Design review of an antibody Fv against a Bacteroidota Smr domain-containing protein

Target, the Smr domain-containing protein: MDRDINTTQRWQEIDVGHLGLRSKEVAHELEMRLAELRAQKKRLVFVIHGYGSSGVGGVTKSAVLAACRSMQKVGKIRLWISVDRLGPGTDLGRSLAAKYPFLKRSSHWNSGNEGASLIEL

Starting Fv: VH: QVQLQESGPGLVKPSETLSLTCTVSGYSINRYDLWGWIRQPPGKGLEWIGSIYRPRRTYYNPSLKTRVTISVDTSKNQFSLKLSSVTAADTAVYYCARYSLRITTDDSEDDRDRAIWGQGTMVTVSS VL: QSALTQPPSASGSPGQSVTISCTGTSSDVGGINYVSWYQQHPGKAPKLMIYEVSKRPSGVPDRFSGSKSGNTASLTVSGLQAEDEADYYCSSLPEGGRWVFGGGTKLTVL

Computed backbone of the complex, before any changes:
């Protein structure tokens, strides 16, 4: 059991797709929330962004992914993976599960959910 | 502990502007949360007036939208409500409140503070 | 608040269980997770009892529980005590930044 994680979750979840934010606002919101979690020494964050079924989710998802690419290039995050790829069928999913075995107990593991992404800080 | 406290005049004349301030202590208003105003007419239910989500995004109840302004003064750790052209129908207890959209359960984020309300202030609109 | 429907009253005897319903639509209850319940004693501000459908904040007794089925959220108060007599409001945060309240339920402990 990993005892440096809180008693109810070993990852954090944030929702950036709920407030009707525009793309620039989504990117800013994500970056600021991740900076706060990084200062708190958190390692894993699920970001809820949607995938476009409501007409605005695709823009939000695209903004999140673009922000992740930018943040990784400058070292603000280590990596990210779309939750639909978070499972045993991808190299990155397997690598993350080897590093963080408790991810297999998440409802996101091997779920095929295109509306969320996992970020390693 | 996080505390919210409403302040402002308890009596406002018809056609004037109702102006209230919420002072936040124990927590920075710059954190990523919804900061809202809700009212409750005597003996009636809760009605959302509007909210602000960190300095640039404001949401208003459509029924009040033309009369409502919500603003933030980060230097004083306060947010404010202005409701113009008031009538007797605007008589109510006015609450300020915070709702946290952060989904976390660790020790650094106490879920007792997920939604915090001020004590409320009665505002009467009367000649 | 016209969007969420609650019974105007509910009652039970000490030690019994009471369930209060909150019915909306898929956009304000069924399809979202930001559903909350507030307790309000006379003259007091609302107090958060349940958030995210079924989560209980620290310090709220475990006899308060929440659930959702379809477009209806439910608050169940078990082991009723005299202090549970209050008004109860459901609330939701639909997409797009609205903050919606039910009409309230007056719970009487007989």
């Amino acid at each position: 059991m990993d005892r440096d994680i809180n008693t109810t979750q070993r990852w954090q979840e944030i929702d950036v797709g709920h407030l009707g934010l525009r793309s620039k606002e989504v990117a800013h919101e994500l970056e600021m929330r991740l900076a706060e979690l990084r200062a708190q020494k958190k390692r894993l964050v699920f970001v809820i962004h949607g995938y476009g079924s409501s007409g605005v989710g695709g823009v939000t998802k695209s903004a999140v992914l673009a922000a992740c690419r930018s943040m990784q290039k400058v070292g603000k995050i280590r990596l990210w993976i779309s939750v639909d790829r978070l499972g045993p069928g991808t190299d990155l999913g397997r690598s993350l599960a080897a590093k963080y075995p408790f991810l297999k107990r998440s409802s996101h593991w091997n779920s095929g959910n295109e509306g969320a992404s996992l970020i390693e800080l | 502990q996080v505390q919210l406290q409403e302040s402002g005049p308890g009596l406002v004349k018809p056609s004037e502007t109702l102006s209230l301030t919420c002072t936040v202590s124990g927590y920075s208003i710059n954190r990523y949360d919804l900061w809202g105003w809700i009212r409750q007419p005597p003996g009636k239910g809760l009605e959302w007036i509007g909210s602000i989500y960190r300095p640039r995004r404001t949401y208003y109840n459509p029924s009040l939208k033309t009369r409502v302004t919500i603003s933030v003064d980060t230097s004083k750790n306060q947010f404010s409500l202005k409701l113009s052209s008031v009538t007797a129908a605007d008589t109510a207890v006015y609450y300020c409140a915070r709702y946290s959209l952060r989904i976390t359960t660790d020790d650094s984020e106490d879920d007792r503070d997920r939604a915090i309300w001020g004590q409320g202030t009665m505002v009467t609109v009367s000649s | 608040q016209s969007a969420l429907t609650q019974p105007p009253s509910a009652s039970g005897s000490p030690g019994q269980s009471v369930t209060i319903s909150c019915t909306g639509t898929s956009s304000d209850v069924g399809g979202i997770n930001y559903v909350s319940w507030y307790q309000q004693h006379p003259g007091k501000a609302p107090k958060l009892m349940i958030y995210e459908v079924s989560k209980r904040p620290s310090g709220v007794p475990d006899r308060f529980s929440g659930s959702k089925s379809g477009n209806t959220a439910s608050l169940t108060v078990s082991g009723l005590q005299a202090e549970d007599e209050a008004d109860y409001y459901c609330s939701s945060l639909p997409e797009g930044g609205r903050w919606v309240f039910g009409g309230g339920t007056k719970l009487t402990v007989l």

The site covered a target strand from Arg10 to Asp15, the loop that follows it through His18, Leu19 and Leu21, and a helix bearing Glu25, Glu29 and Arg33. Lys42 and the stretch from Arg105 to Ser107 also formed part of it.

Binder residues are marked HC for the heavy chain or LC for the light chain, and unmarked residues belong to the target. Numbering runs sequentially along each chain and follows no antibody convention. Nothing was measured at the bench: all structures and effects on binding were predicted by a model.

1. With HC Ile103→Gln in place, predicted binding stayed about level. Neither the starting Fv nor this CDR-H3 mutant could be placed reliably on the target, so there were no contacts through which to interpret the exchange of a branched hydrocarbon for an amide. The starting design remained the incumbent.

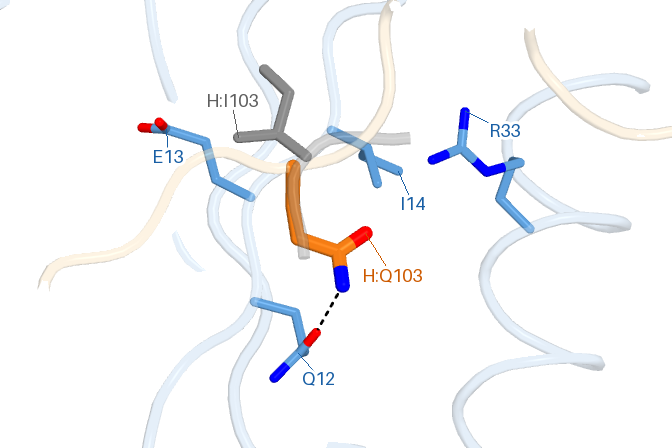
HC Ile103→Gln, with the old side chain in gray, the new one in orange, and target Gln12, Glu13, Ile14 and Arg33 in blue. Throughout, dashed lines are the polar contacts of just the one model drawn; only those that persist from model to model count as bonds in the text.

2. The binder bearing HC Leu101→Gln underperformed the incumbent in the prediction. The complex was again uncertain both before and after the mutation. This CDR-H3 position may prefer a hydrophobic side chain, but no contact could confirm that, and the leucine was kept.

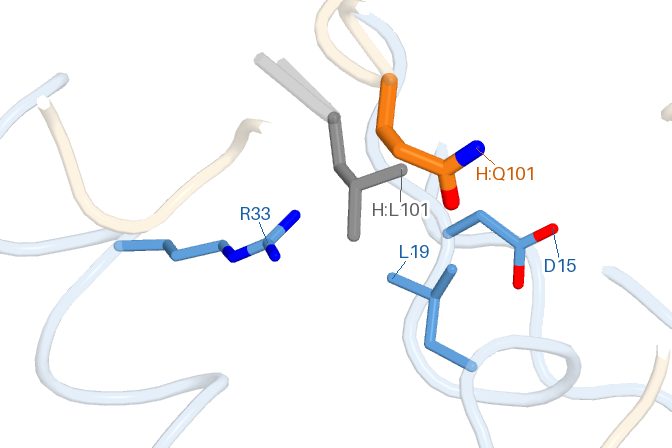
HC Leu101→Gln, shown with target Asp15, Leu19 and Arg33.

3. When LC Glu95→Lys was engineered into the binder, the target was predicted to find it a tighter partner. The Fv, previously without a dependable orientation, now settled into one, with the new CDR-L3 lysine just grazing Gly17 and His18. So light a contact hardly explained the gain. The charge reversal may have suited a site rich in acidic residues, although the lysine formed no salt bridge. This mutant became the incumbent.

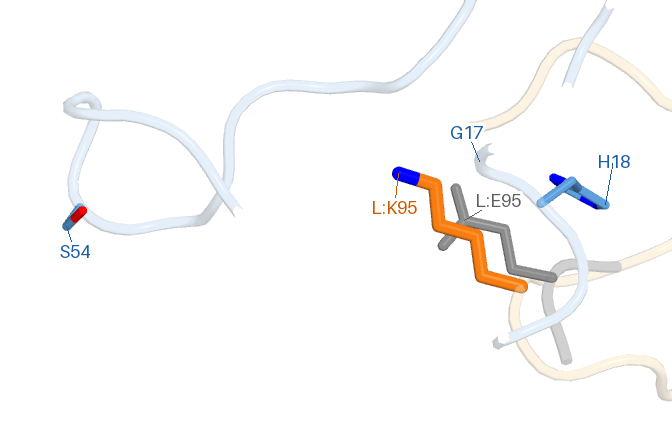
LC Glu95→Lys, shown with target Gly17, His18 and Ser54.

4. Computed for HC Tyr53→Arg/Arg102→Asn: weaker binding to the target. In the incumbent, HC Tyr53 of CDR-H2 lay against Leu19 and Leu21 and hydrogen-bonded to Glu29, while HC Arg102 of CDR-H3 formed a salt bridge with Glu36. The mutant could not be positioned with confidence. Arginine may cover the leucines less well than an aromatic ring, and asparagine cannot form an ion pair, so either mutation could have been responsible. Neither was kept.

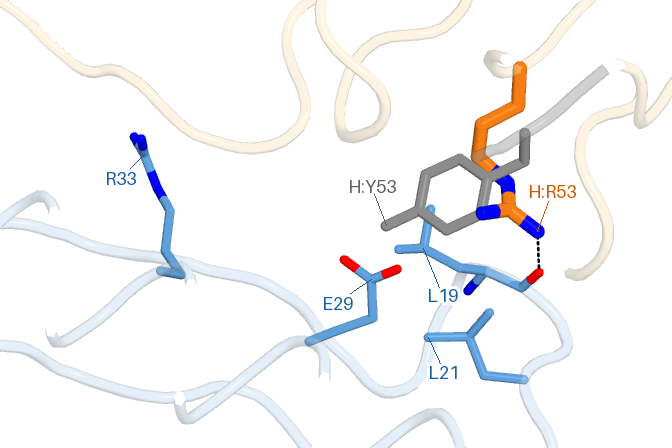
HC Tyr53→Arg, shown with target Leu19, Leu21, Glu29 and Arg33.

5. The binder was altered by HC Ile103→Trp, and its modelled grip on the target stayed much as it was. The isoleucine had rested on Glu13 and shared a main-chain hydrogen bond with it, whereas the tryptophan only brushed Gln12 and Glu13. The position appeared to tolerate a much larger side chain, though the contacts did not explain why the lost bond cost so little. The incumbent stood.

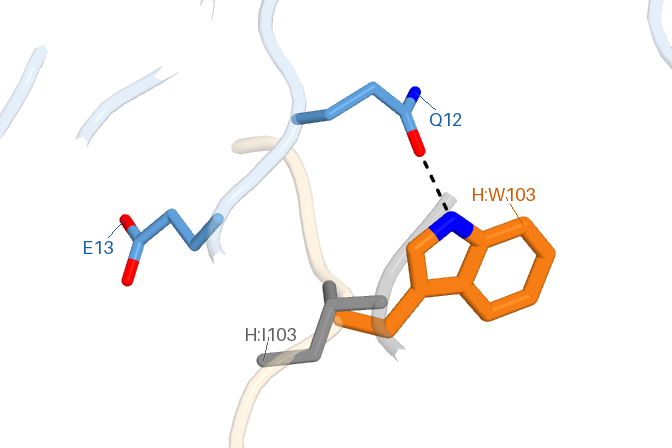
HC Ile103→Trp, shown with target Gln12 and Glu13.

6. The LC Lys95→Leu mutant was compared with the incumbent, and its predicted binding was judged worse. The lysine had made only glancing contact with Gly17 and His18, yet with leucine the complex became uncertain again. Lysine had now outranked both an acidic and a hydrophobic residue here, which suggested that its positive charge was useful in itself. It was retained.

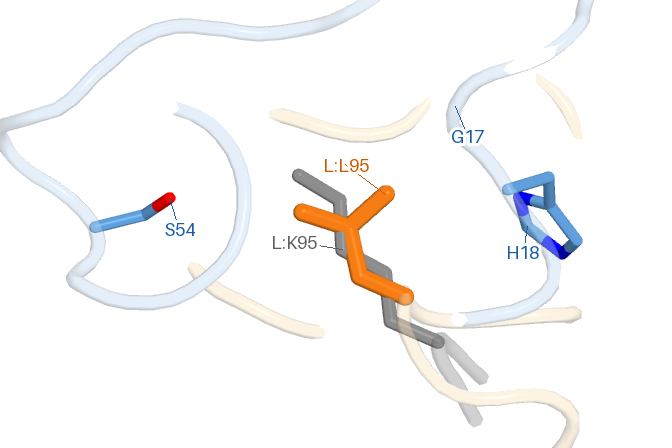
LC Lys95→Leu, shown with target Gly17, His18 and Ser54.

7. With HC Thr105→Val in place, computed binding held roughly steady. The CDR-H3 threonine had hydrogen-bonded to the backbone of Trp11. Valine, similar in shape but lacking the hydroxyl, made only faint contact with that residue. The bond therefore seemed to add little, as often happens when water can satisfy the same groups. The mutation was not carried forward.

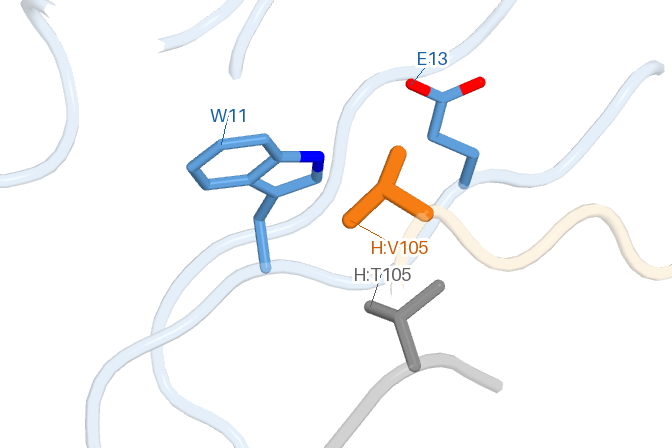
HC Thr105→Val, shown with target Trp11 and Glu13, the old binder being laid onto the new pose.

8. The binder bearing LC Ile32→Glu was predicted to underperform the incumbent by a wide margin. This CDR-L1 isoleucine had no persistent contact with the target, so direct contacts could not explain why the mutant lost its defined orientation. The isoleucine may have supported the shape of its loop, or a new carboxylate may have been unwelcome near the target's acidic residues. The mutation was dropped.

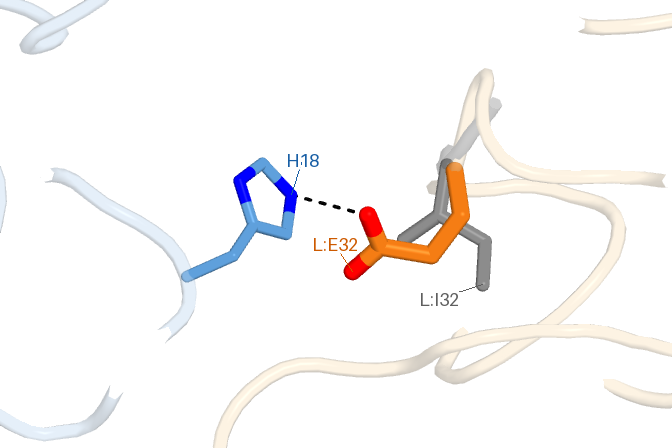
LC Ile32→Glu, shown with target His18.

9. When HC Arg57→Tyr/LC Gly96→Ile was built into the binder, the target was expected to find it a far looser partner. HC Arg57 in CDR-H2 had lain against Leu21 and Glu25, formed a salt bridge with Glu25 and hydrogen-bonded to the Gly20 backbone, despite the like charge of Arg22 nearby. LC Gly96 in CDR-L3 had shared a main-chain hydrogen bond with His18. No reliable complex emerged for the mutant. Tyrosine gave up the charge and isoleucine may have crowded a close backbone approach, but their effects could not be separated. Both were discarded.

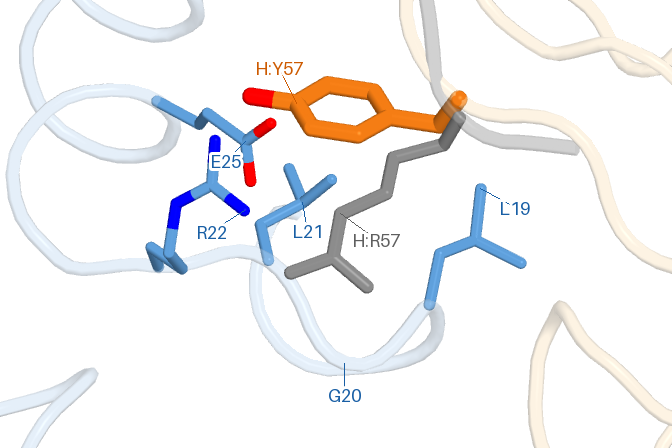
HC Arg57→Tyr, with the mutant laid onto the earlier design's pose beside target Leu19, Gly20, Leu21, Arg22 and Glu25.

10. Computed for HC Ile103→Val/Thr105→Pro: essentially unaltered binding. Valine preserved both the packing and the main-chain hydrogen bond that isoleucine had made with Glu13. Proline replaced the threonine's bond to the Trp11 backbone with packing against that residue. The result agreed with the tolerance seen earlier at both positions, although offsetting effects could not be excluded. The incumbent was unchanged.

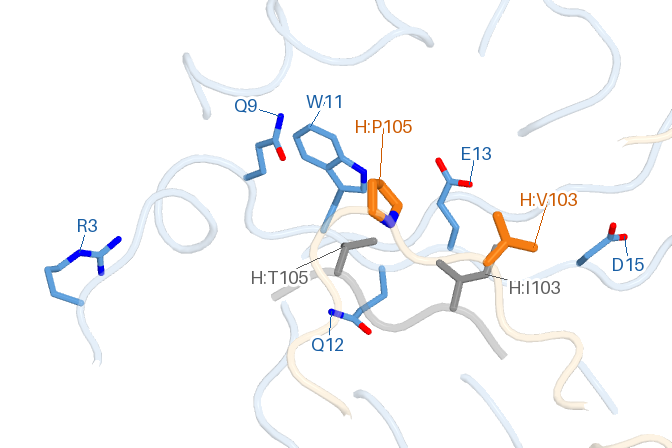
HC Ile103→Val/Thr105→Pro, shown with target residues including Trp11, Gln12 and Glu13.

11. The binder was altered by LC Tyr34→Gly, and its predicted grip was greatly loosened. The CDR-L1 tyrosine had hydrogen-bonded to Asp15 and leaned on His18, spanning the end of the target strand and the adjoining loop. Glycine offered neither hydroxyl nor ring, and the mutant had no dependable placement. The lost contacts were the likely cause, perhaps together with a more flexible CDR. The tyrosine stayed.

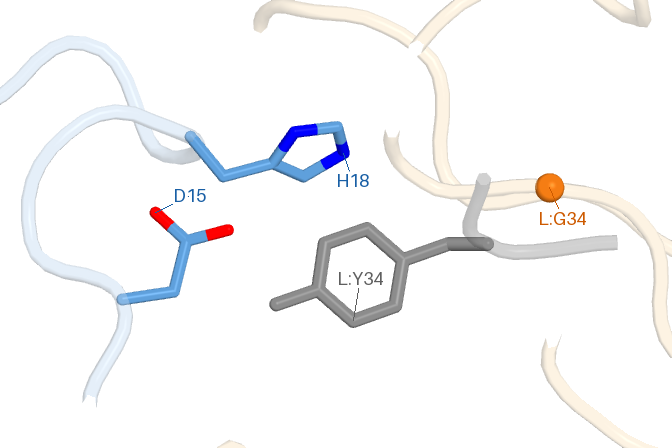
LC Tyr34→Gly, with the mutant laid onto the earlier design's pose beside target Asp15 and His18.

12. The HC Arg102→Asp/Arg112→Gly mutant was weighed against the incumbent, and its modelled binding was judged far better. Where HC Arg102 had paired with Glu36, the aspartate formed a salt bridge with Arg33, hydrogen-bonded to Gln12 and sat against Ile14. On either side of it, HC Leu101 gained a main-chain hydrogen bond with Asp15, and the backbone of HC Ile103 gained one to Gln12. Against this, HC Ile103 no longer packed against Glu13, and HC Arg31 came close to the like-charged Arg33. CDR-H3 thus appeared to lie more fully along the target strand. HC position 112 made no lasting target contact as either arginine or glycine, but glycine could have helped the loop rearrange, so the aspartate could not be given sole credit. Both mutations passed into the new incumbent.

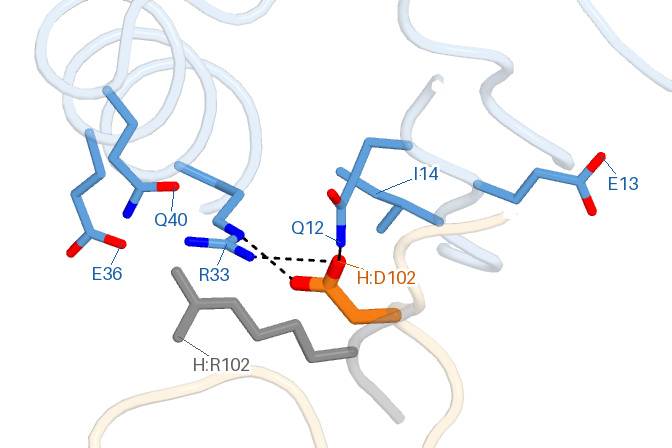
HC Arg102→Asp, shown with target residues including Gln12, Ile14, Arg33 and Glu36.

13. With LC Gly96→Ala in place, predicted binding fell sharply. The glycine had bonded backbone to backbone with His18, and adding just a methyl group left the complex poorly defined. Together with mutant 9, this suggested that the position either had no room for a side chain or needed backbone angles that only glycine adopts readily. The glycine was kept.

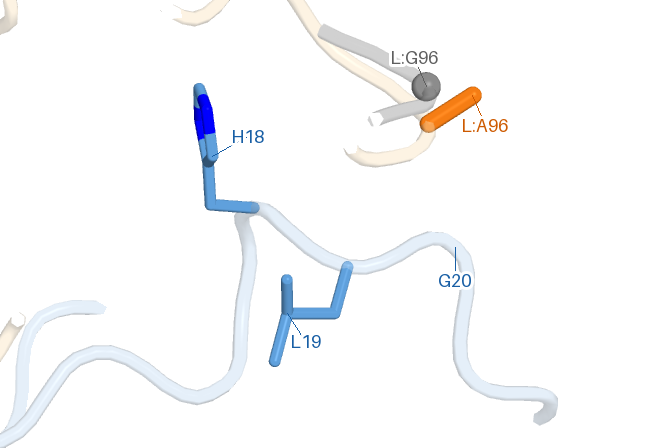
LC Gly96→Ala, shown with target His18, Leu19 and Gly20.

14. The binder bearing HC Thr105→Arg outperformed the incumbent in the prediction. The threonine had by now been making a main-chain hydrogen bond with Trp11 and resting against Trp11 and Glu13. Arginine preserved these contacts and added a salt bridge with Glu13, while elsewhere HC Arg54 gained one with Glu29. Valine and proline had brought no gain here, albeit in an earlier background, so the arginine's reach and charge probably made the difference. The mutation was adopted.

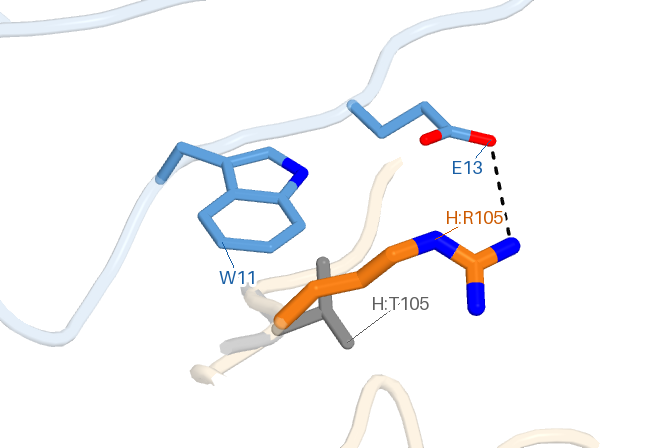
HC Thr105→Arg, shown with target Trp11 and Glu13.

The best design overall was mutant 14, which carried LC Glu95→Lys and HC Arg102→Asp/Thr105→Arg/Arg112→Gly. It was predicted to bind far better than the starting Fv, and its interface was modelled with confidence.

Final Fv: VH: QVQLQESGPGLVKPSETLSLTCTVSGYSINRYDLWGWIRQPPGKGLEWIGSIYRPRRTYYNPSLKTRVTISVDTSKNQFSLKLSSVTAADTAVYYCARYSLDITRDDSEDDGDRAIWGQGTMVTVSS VL: QSALTQPPSASGSPGQSVTISCTGTSSDVGGINYVSWYQQHPGKAPKLMIYEVSKRPSGVPDRFSGSKSGNTASLTVSGLQAEDEADYYCSSLPKGGRWVFGGGTKLTVL

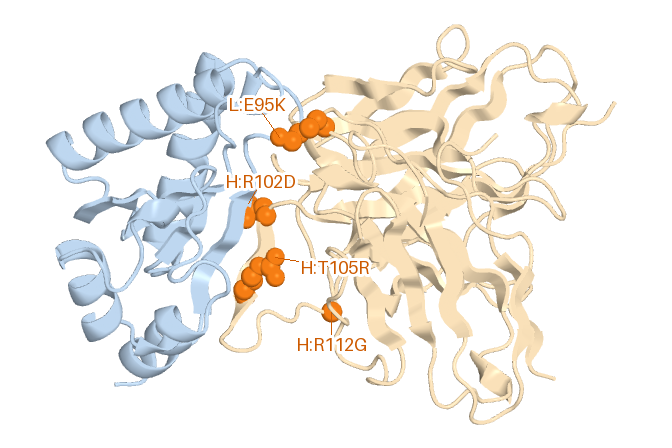
The whole final complex, with the target in pale blue, the binder in pale orange and the side chains that differ from the start as orange spheres.

Along the target strand, the predictions favored a CDR-H3 whose main chain paired with Trp11, Glu13 and Asp15 through HC positions 105, 103 and 101. Leucine was preferred to glutamine at HC 101, where it finally packed against His18 and Leu19, while HC 103 accepted varied side chains. A long cation at HC 105 suited Glu13. An aspartate at HC 102, tested only together with glycine at HC 112, complemented Arg33. Further along the loop, HC Thr104 bonded to Gln12 and Lys42, HC Asp107 paired with the target's own Arg105, and HC Glu109 bonded to Ser107, though none of these was varied.

Around His18, the predictions favored tyrosine at LC 34, lysine at LC 95 and glycine at LC 96. Over Leu19, Leu21 and the acidic helix, the best design kept an aromatic ring at HC 53 and arginines at HC 54 and HC 57, none of which was tested alone. The clearest changes to avoid were adding a side chain at LC 96, stripping the ring from LC 34 and placing an acid at LC 32, each of which was predicted to weaken binding severely.